The starting design is a helical minibinder of 74 residues that lays its first helix across a largely helical surface of a sigma-70 family RNA polymerase sigma factor from an unclassified Nocardioides. Every structure and binding outcome described here comes from computation, not experiment.

Target: MVSEVDDWLVSIAPTLLAYFVRRVVSAEDAADLLGETLLQLWRRADALLDDPHDARMYAFGVARNVLRGHRRTNQRRSALAGRLRSELSSVDEVAHPADERVMDLRAALDRLKPIDQEILRLVHWDGLSLVETATVIGMREATVRSRYHRVRARLRQQLE

Starting design: SDPWVEAKRVADDFLMEAEIMGGDDEPSKRLIELIKELVKAAFERDREKTEELLREIAKRTDSPKVELIRRILQ

The predicted pose of the binder on its target:
Amino acid sequence: MVSEVDDWLVSIAPTLLAYFVRRVVSAEDAADLLGETLLQLWRRADALLDDPHDARMYAFGVARNVLRGHRRTNQRRSALAGRLRSELSSVDEVAHPADERVMDLRAALDRLKPIDQEILRLVHWDGLSLVETATVIGMREATVRSRYHRVRARLRQQLE
Amino acid sequence: SDPWVEAKRVADDFLMEAEIMGGDDEPSKRLIELIKELVKAAFERDREKTEELLREIAKRTDSPKVELIRRILQ
Repeated sequence: MVSEVDDWLVSIAPTLLAYFVRRVVSAEDAADLLGETLLQLWRRADALLDDPHDARMYAFGVARNVLRGHRRTNQRRSALAGRLRSELSSVDEVAHPADERVMDLRAALDRLKPIDQEILRLVHWDGLSLVETATVIGMREATVRSRYHRVRARLRQQLE
Repeated sequence: SDPWVEAKRVADDFLMEAEIMGGDDEPSKRLIELIKELVKAAFERDREKTEELLREIAKRTDSPKVELIRRILQ
């Protein structure tokens, strides 16, 4: 029996993989996060298939939650590892890459509020519209539109 | 440490930069398509495809990110 749910999951999986590949360091992590996301979607897929556009945006929302959980776990592990390294050796230098921040996209992105970084990534990496981005993040469209235009203009000026 | 991970990160930055700075004209769209393929090739660790894409991209832009990726993958 061919499940409509299985066909949908197969169709969305490449999009979700691309989402994770752009946001995590390793292919193994991307595959693990994709698997977790597909499992959560499978559990709710019957309710989702009434509106394919809503299902797609819900899938991005699940992927976002899975990624945020992964990052919180890694932050806890990295903090523990950092304390162990500090006890074994002294690290007293804090470097700020100030001479690159106005000319380097990554440095410019890091200076933005986390929400603005996420808006830019959803629009430019994942190809979402501003309306779709607003839905995924859970913000009003007008707010997302205003923030996007201000931040894009700032980046264009810095990258010139 | 992993040059492919580093190369992919540079390619992702290159993509966003091209999309932020680019227009709706055909040359900008073609460049963006090539950079999207470059991100995929770097993720797949496909050296031959990556080198081919870098050559094609170099024909369309003077971005220093082309040479940076080449050096990372040397």

Binder Met16 sits among target Leu105, Leu109, Leu120, Arg121, His124 and Trp125. Further along the helix, Ile20 rests on target Leu155 and Arg156, and Met21 on target Arg156, Leu159 and Glu160. Binder Asp13 forms a salt bridge with target Arg106, while Lys8 hydrogen-bonds to the backbone of target Val21. All mutations are in the binder, and each round is compared with the best design so far, called the parent sequence.

## Round 1

Methionine 16 to glutamine, isoleucine 20 to methionine and methionine 21 to phenylalanine give a large predicted loss. No reliable complex emerges. Glutamine would bring a polar amide among the target leucines, a plausible cost, though all three positions held nonpolar contacts.

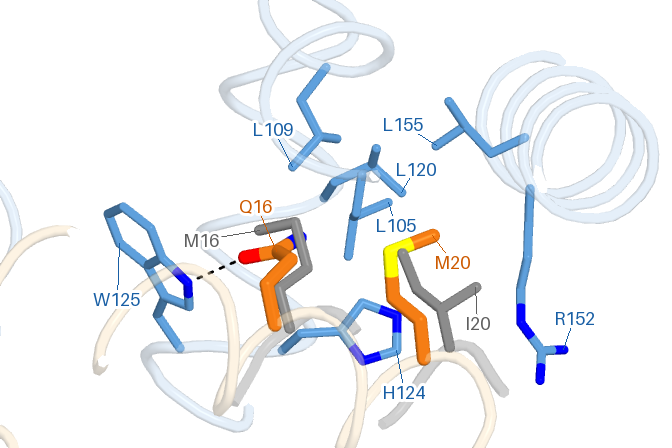
Methionine 16 to glutamine and isoleucine 20 to methionine near target Leu109, Trp125 and Leu155, with old side chains gray, new ones orange and target residues blue. Only one of the repeated predictions is pictured each time, with dashes for its possible hydrogen bonds; some don't hold up in repeat predictions, and the text doesn't count them.

## Round 2

With aspartate 12 to glutamate and aspartate 13 to asparagine, predicted affinity decreases. Glu12 keeps its packing and backbone hydrogen bond with target Trp125 and adds contact with target Arg22. Neutral Asn13 only grazes target Leu105 and Arg106, and the missing salt bridge is the likelier cause.

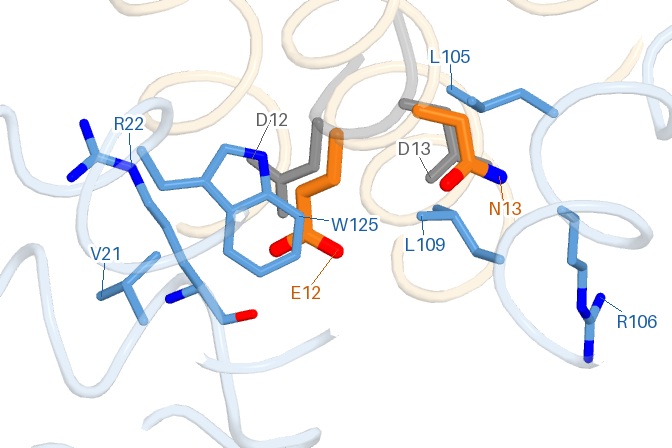
Aspartate 12 to glutamate and aspartate 13 to asparagine, with target Arg22, Arg106 and Trp125.

## Round 3

Glutamate 17 to tryptophan, glutamate 19 to arginine and isoleucine 20 to arginine make a much poorer predicted binder. Its placement is uncertain. Binder Ile20 had made backbone hydrogen bonds with target Arg152 and Arg156, so added positive charge here may be repelled; the bulky tryptophan could also interfere.

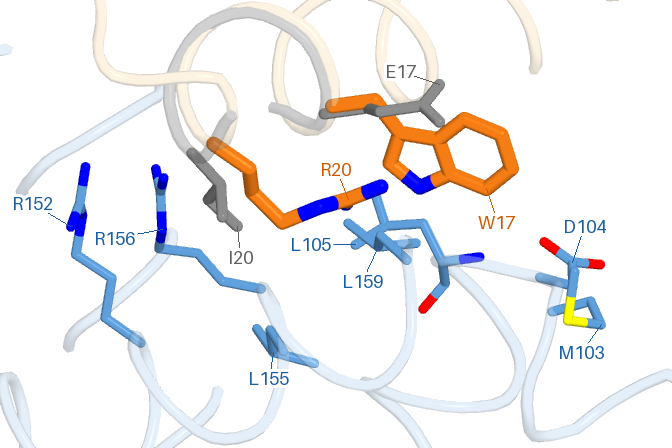
Isoleucine 20 to arginine and glutamate 17 to tryptophan, overlaid on the earlier pose near target Leu105, Arg152 and Arg156.

## Round 4

Aspartate 12 to glutamate returns with isoleucine 20 to alanine, and predicted affinity decreases sharply. The binder finds no convincing position. Because Glu12 still allowed docking in round 2, suspicion falls on alanine, probably too short to cover target Leu155.

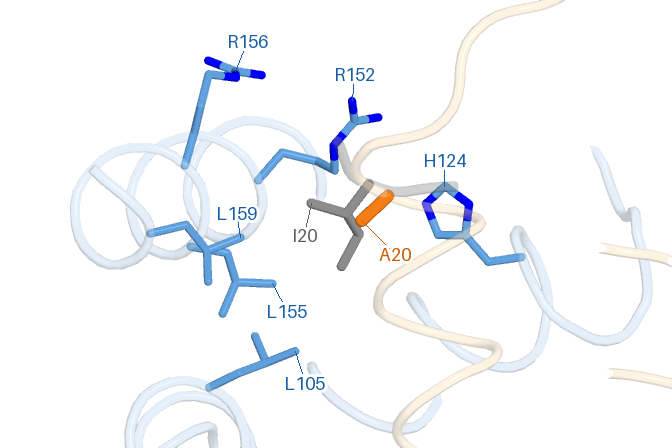
Isoleucine 20 to alanine, with target Leu155, Arg156 and Leu159.

## Round 5

Glutamate 19 to valine and glycine 22 to alanine produce a predicted loss. Val19 still lies against target His124 and gains a backbone hydrogen bond to target Arg152, while Ala22, in the following loop, remains peripheral. However, the binder shifts: Ile20 reaches target Leu159 and Met16 leaves His124, which may account for the decline.

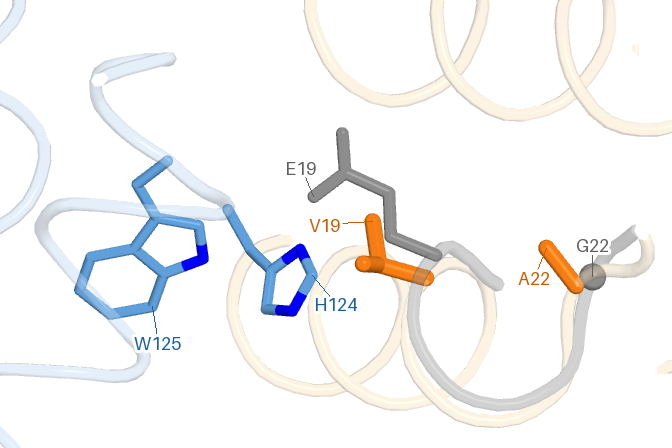
Glutamate 19 to valine and glycine 22 to alanine, with target His124 and Trp125.

## Round 6

Lysine 8 to phenylalanine with methionine 21 to glutamate brings a large predicted loss. No dependable binding mode is found. Phenylalanine cannot make the lysine side chain's hydrogen bond, and glutamate would place a negative charge by target Leu159 and Glu160. This round cannot separate the two effects.

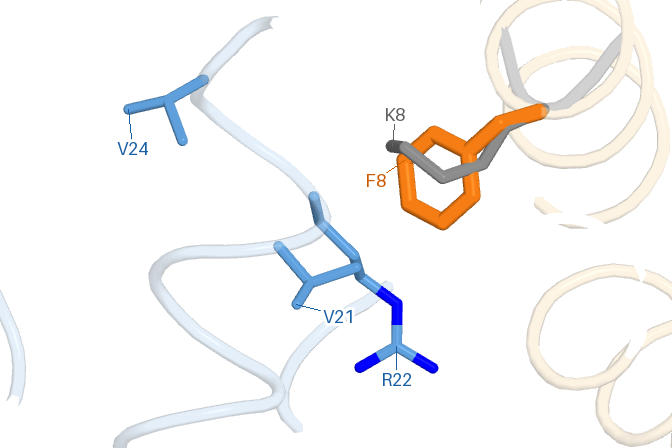
Lysine 8 to phenylalanine, overlaid on the earlier pose beside target Val21, Arg22 and Val24.

## Round 7

Glutamate 17 to leucine and lysine 65 to tyrosine make a better predicted binder, which becomes the parent sequence. Glu17 only brushed target Leu105 and Leu159, whereas Leu17 packs against Leu159. In the fourth helix, Tyr65 meets target Val102 where lysine had no stable contact, and binder Pro64 settles onto target Asp99 and Val102. The broader nonpolar contact seems to outweigh lost packing between binder Asp13 and target Arg106, and between binder Met16 and target Leu105.

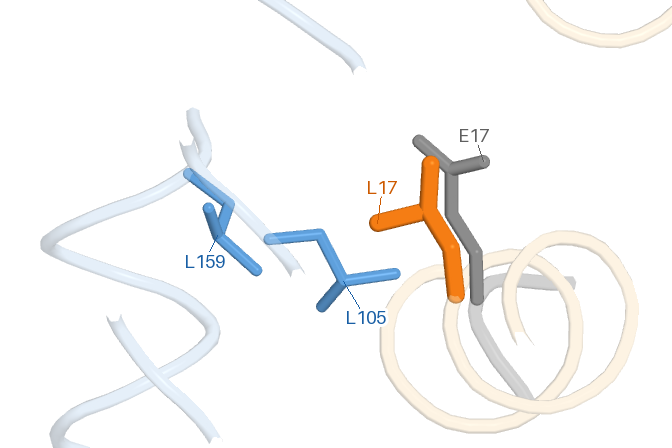
Glutamate 17 to leucine, with target Leu105 and Leu159.

## Round 8

Predicted affinity decreases steeply with glutamate 6 to leucine and isoleucine 20 to tryptophan. The complex is not reliably modelled. Binder Glu6 hardly reached target His96, so the likelier problem is a large indole ring crowding the space beside target Leu155.

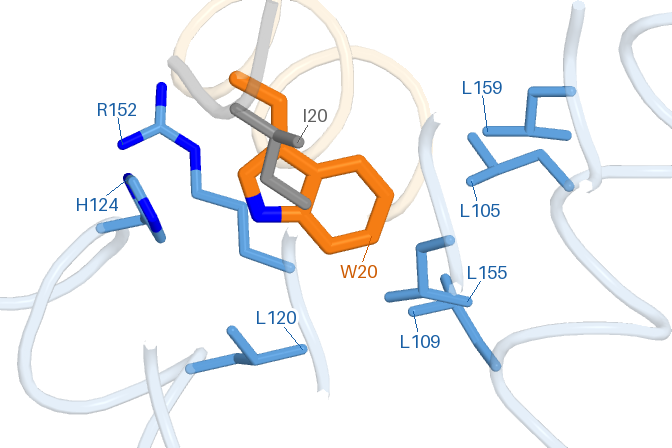
Isoleucine 20 to tryptophan, with target His124, Arg152 and Leu155.

## Round 9

Aspartate 13 to methionine, methionine 16 to tyrosine and lysine 36 to tryptophan yield a far poorer predicted binder. No clear docking position remains. Methionine cannot form the salt bridge to target Arg106, and a rigid tyrosine may fit badly where flexible Met16 lay. Binder Lys36, in the second helix, had only skimmed target Arg22.

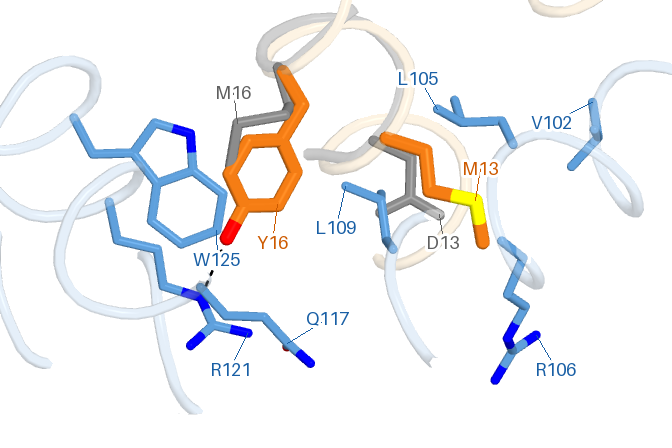
Methionine 16 to tyrosine and aspartate 13 to methionine, with target Arg106, Leu109 and Trp125.

## Round 10

Aspartate 13 to lysine and glycine 22 to glutamate also give a large predicted loss. With no trustworthy pose, the causes are conjectural: lysine would turn attraction to target Arg106 into repulsion, and replacing glycine may strain the binder's loop.

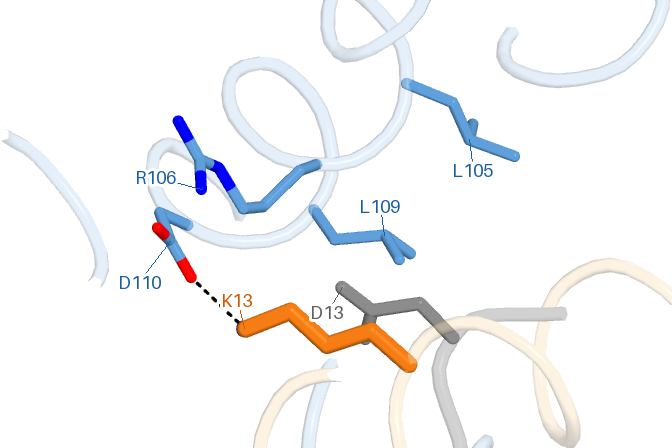
Aspartate 13 to lysine, with target Leu105, Arg106 and Asp110.

## Round 11

Glutamate 19 to alanine and arginine 71 to glutamine leave predicted affinity about the same, and the parent sequence stays. Ala19 still contacts target His124, suggesting that the carboxylate is dispensable in this parent. In the fourth helix, Gln71 gives up only a marginal approach to target Pro97 and Ala98.

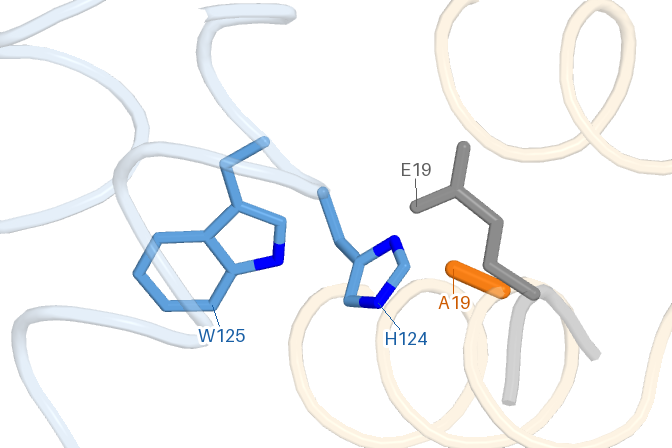
Glutamate 19 to alanine, with target His124 and Trp125.

## Round 12

Methionine 16 to phenylalanine, leucine 17 to alanine and methionine 21 to glutamine cause a large predicted loss. Phe16 keeps target Leu109 and Leu120 but loses Arg121, His124 and Trp125. Ala17 and Gln21 both touch target Leu159, and Gln21 hydrogen-bonds to its backbone but lets go of target Arg156. New packing by binder Arg9 and Ile20 apparently cannot compensate.

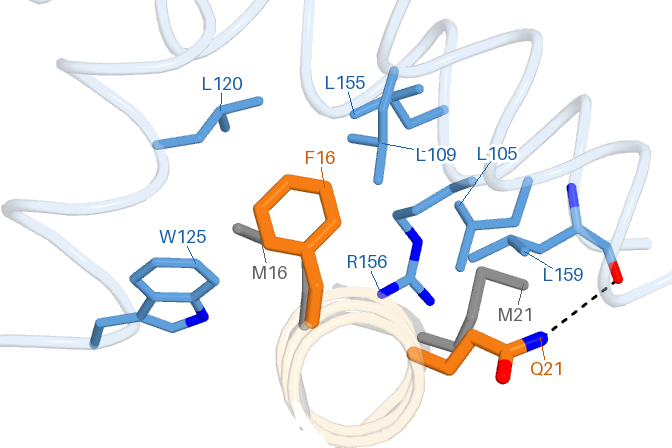
Methionine 16 to phenylalanine and methionine 21 to glutamine, with target Leu109, Leu120 and Leu159.

## Round 13

Arginine 9 to lysine, glutamate 19 to aspartate and isoleucine 20 to valine make a poorer predicted binder. Lys9 stays marginal, and Asp19 hydrogen-bonds to target His124. Val20 retains target Leu155 and reaches His124, but loses the backbone hydrogen bond to target Arg152. Binder Met21 also loses its bond to target Arg156, and Pro64 leaves target Val102, suggesting a looser overall fit.

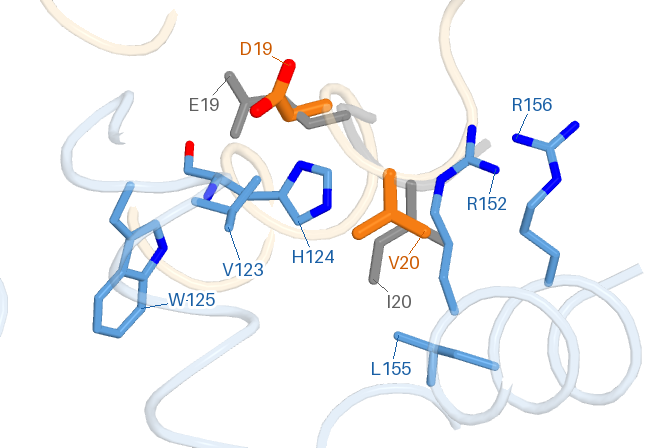
Isoleucine 20 to valine and glutamate 19 to aspartate, with target His124, Arg152 and Leu155.

## Round 14

Lysine 8 to histidine, methionine 21 to tryptophan and proline 64 to leucine bring no real predicted change, so none is kept. His8 trades target Val21 for Arg22, and binder Arg9 now bonds to the nearby target backbone. Trp21 spreads over target Leu155, Arg156 and Leu159, while binder Ile20 leaves Leu155. Leu64 loses proline's contacts with target Asp99, Arg101 and Val102. Gains and losses may cancel.

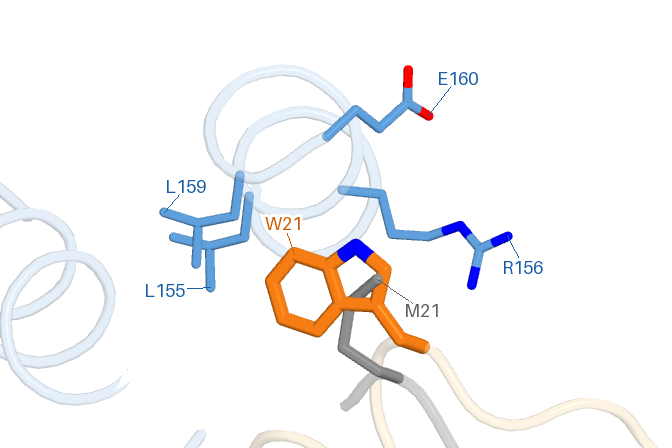
Methionine 21 to tryptophan, with target Leu155, Arg156 and Leu159.

## Round 15

Lysine 8 to phenylalanine, valine 10 to alanine and lysine 49 to arginine deliver a large predicted gain, and all three enter the parent sequence. Phe8 exchanges lysine's hydrogen bond for wider packing across target Ala18, Val21 and Arg22. Binder Arg9 gains hydrogen bonds to the backbone of target Val21 and Val24, and Glu19 a backbone bond to target Arg152, although Phe43 leaves Val21.

Positions 10 and 49 make no lasting target contact, so the aromatic ring is the most plausible contributor, though it is not tested alone. In hindsight, Glu21 looks the likelier cause of the loss in round 6.

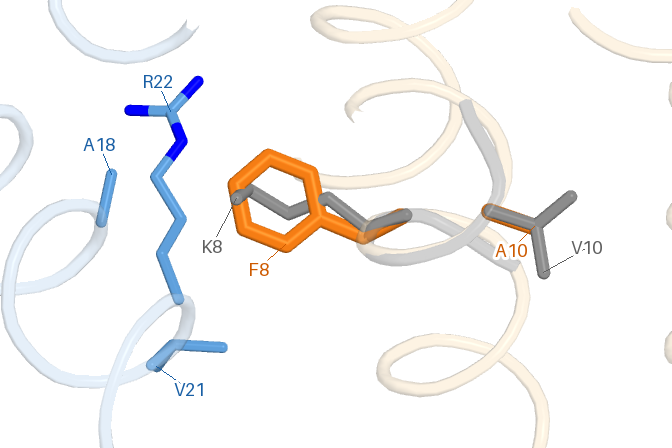
Lysine 8 to phenylalanine and valine 10 to alanine, with the old binder overlaid on the new pose near target Ala18, Val21 and Arg22.

## Round 16

After glutamate 19 to lysine and tyrosine 65 to phenylalanine, predicted affinity decreases. Lys19 still packs against target His124, now hydrogen-bonding to its backbone, and Phe65 keeps target Val102. Binder Arg9 and Leu17 gain packing, but Pro64 loses target Asp99 and Val102. That loss, or positive charge near target Arg152, could be responsible.

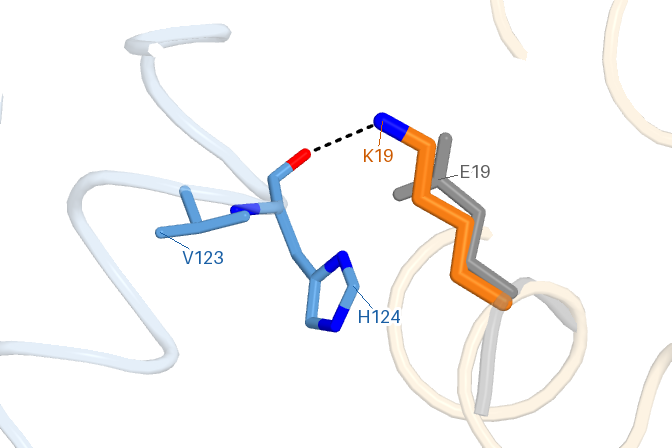
Glutamate 19 to lysine, with target Val123 and His124.

## What the predictions favor

The best design is that of round 15, a far better predicted binder than the start, with a confidently modelled interface. Its new residues are Phe8, Ala10, Leu17, Arg49 and Tyr65.

Final design: SDPWVEAFRAADDFLMLAEIMGGDDEPSKRLIELIKELVKAAFERDRERTEELLREIAKRTDSPYVELIRRILQ

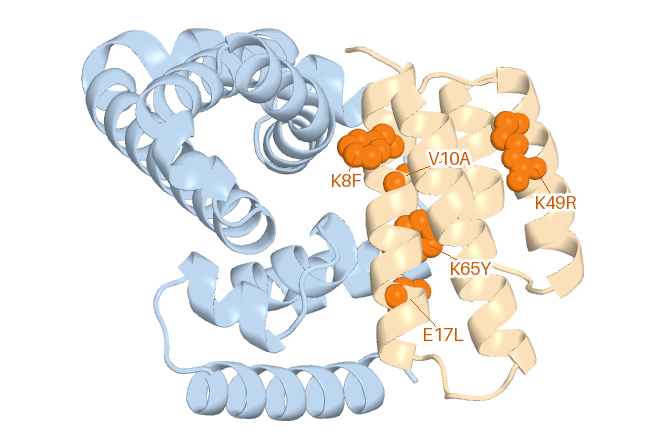
The final complex, with the target pale blue, the binder pale orange and side chains that differ from the start as orange spheres.

The predictions favor a first helix with flexible, nonpolar Met16 among target Leu109, Leu120 and Trp125, and medium-sized, branched Ile20 against target Leu155. Position 21 suits methionine beside target Leu159 and appears to tolerate tryptophan. Favored polar contacts join binder Asp13 to target Arg106, Asp12 to target Arg22, and Arg9 to the target backbone, with backbone hydrogen bonds linking binder positions 19 to 22 to target Arg152 and Arg156.

Around this core, the predictions favor nonpolar additions: Phe8 over target Ala18 and Val21, Leu17 against target Leu105, and Tyr65 beside Pro64 on target Val102. They disfavor removing the acid at binder position 13, polar or aromatic residues at 16, resizing 20, polar residues at 21, and positive charge at 19 or 20. Because every round combines mutations, these single-position preferences remain inferences.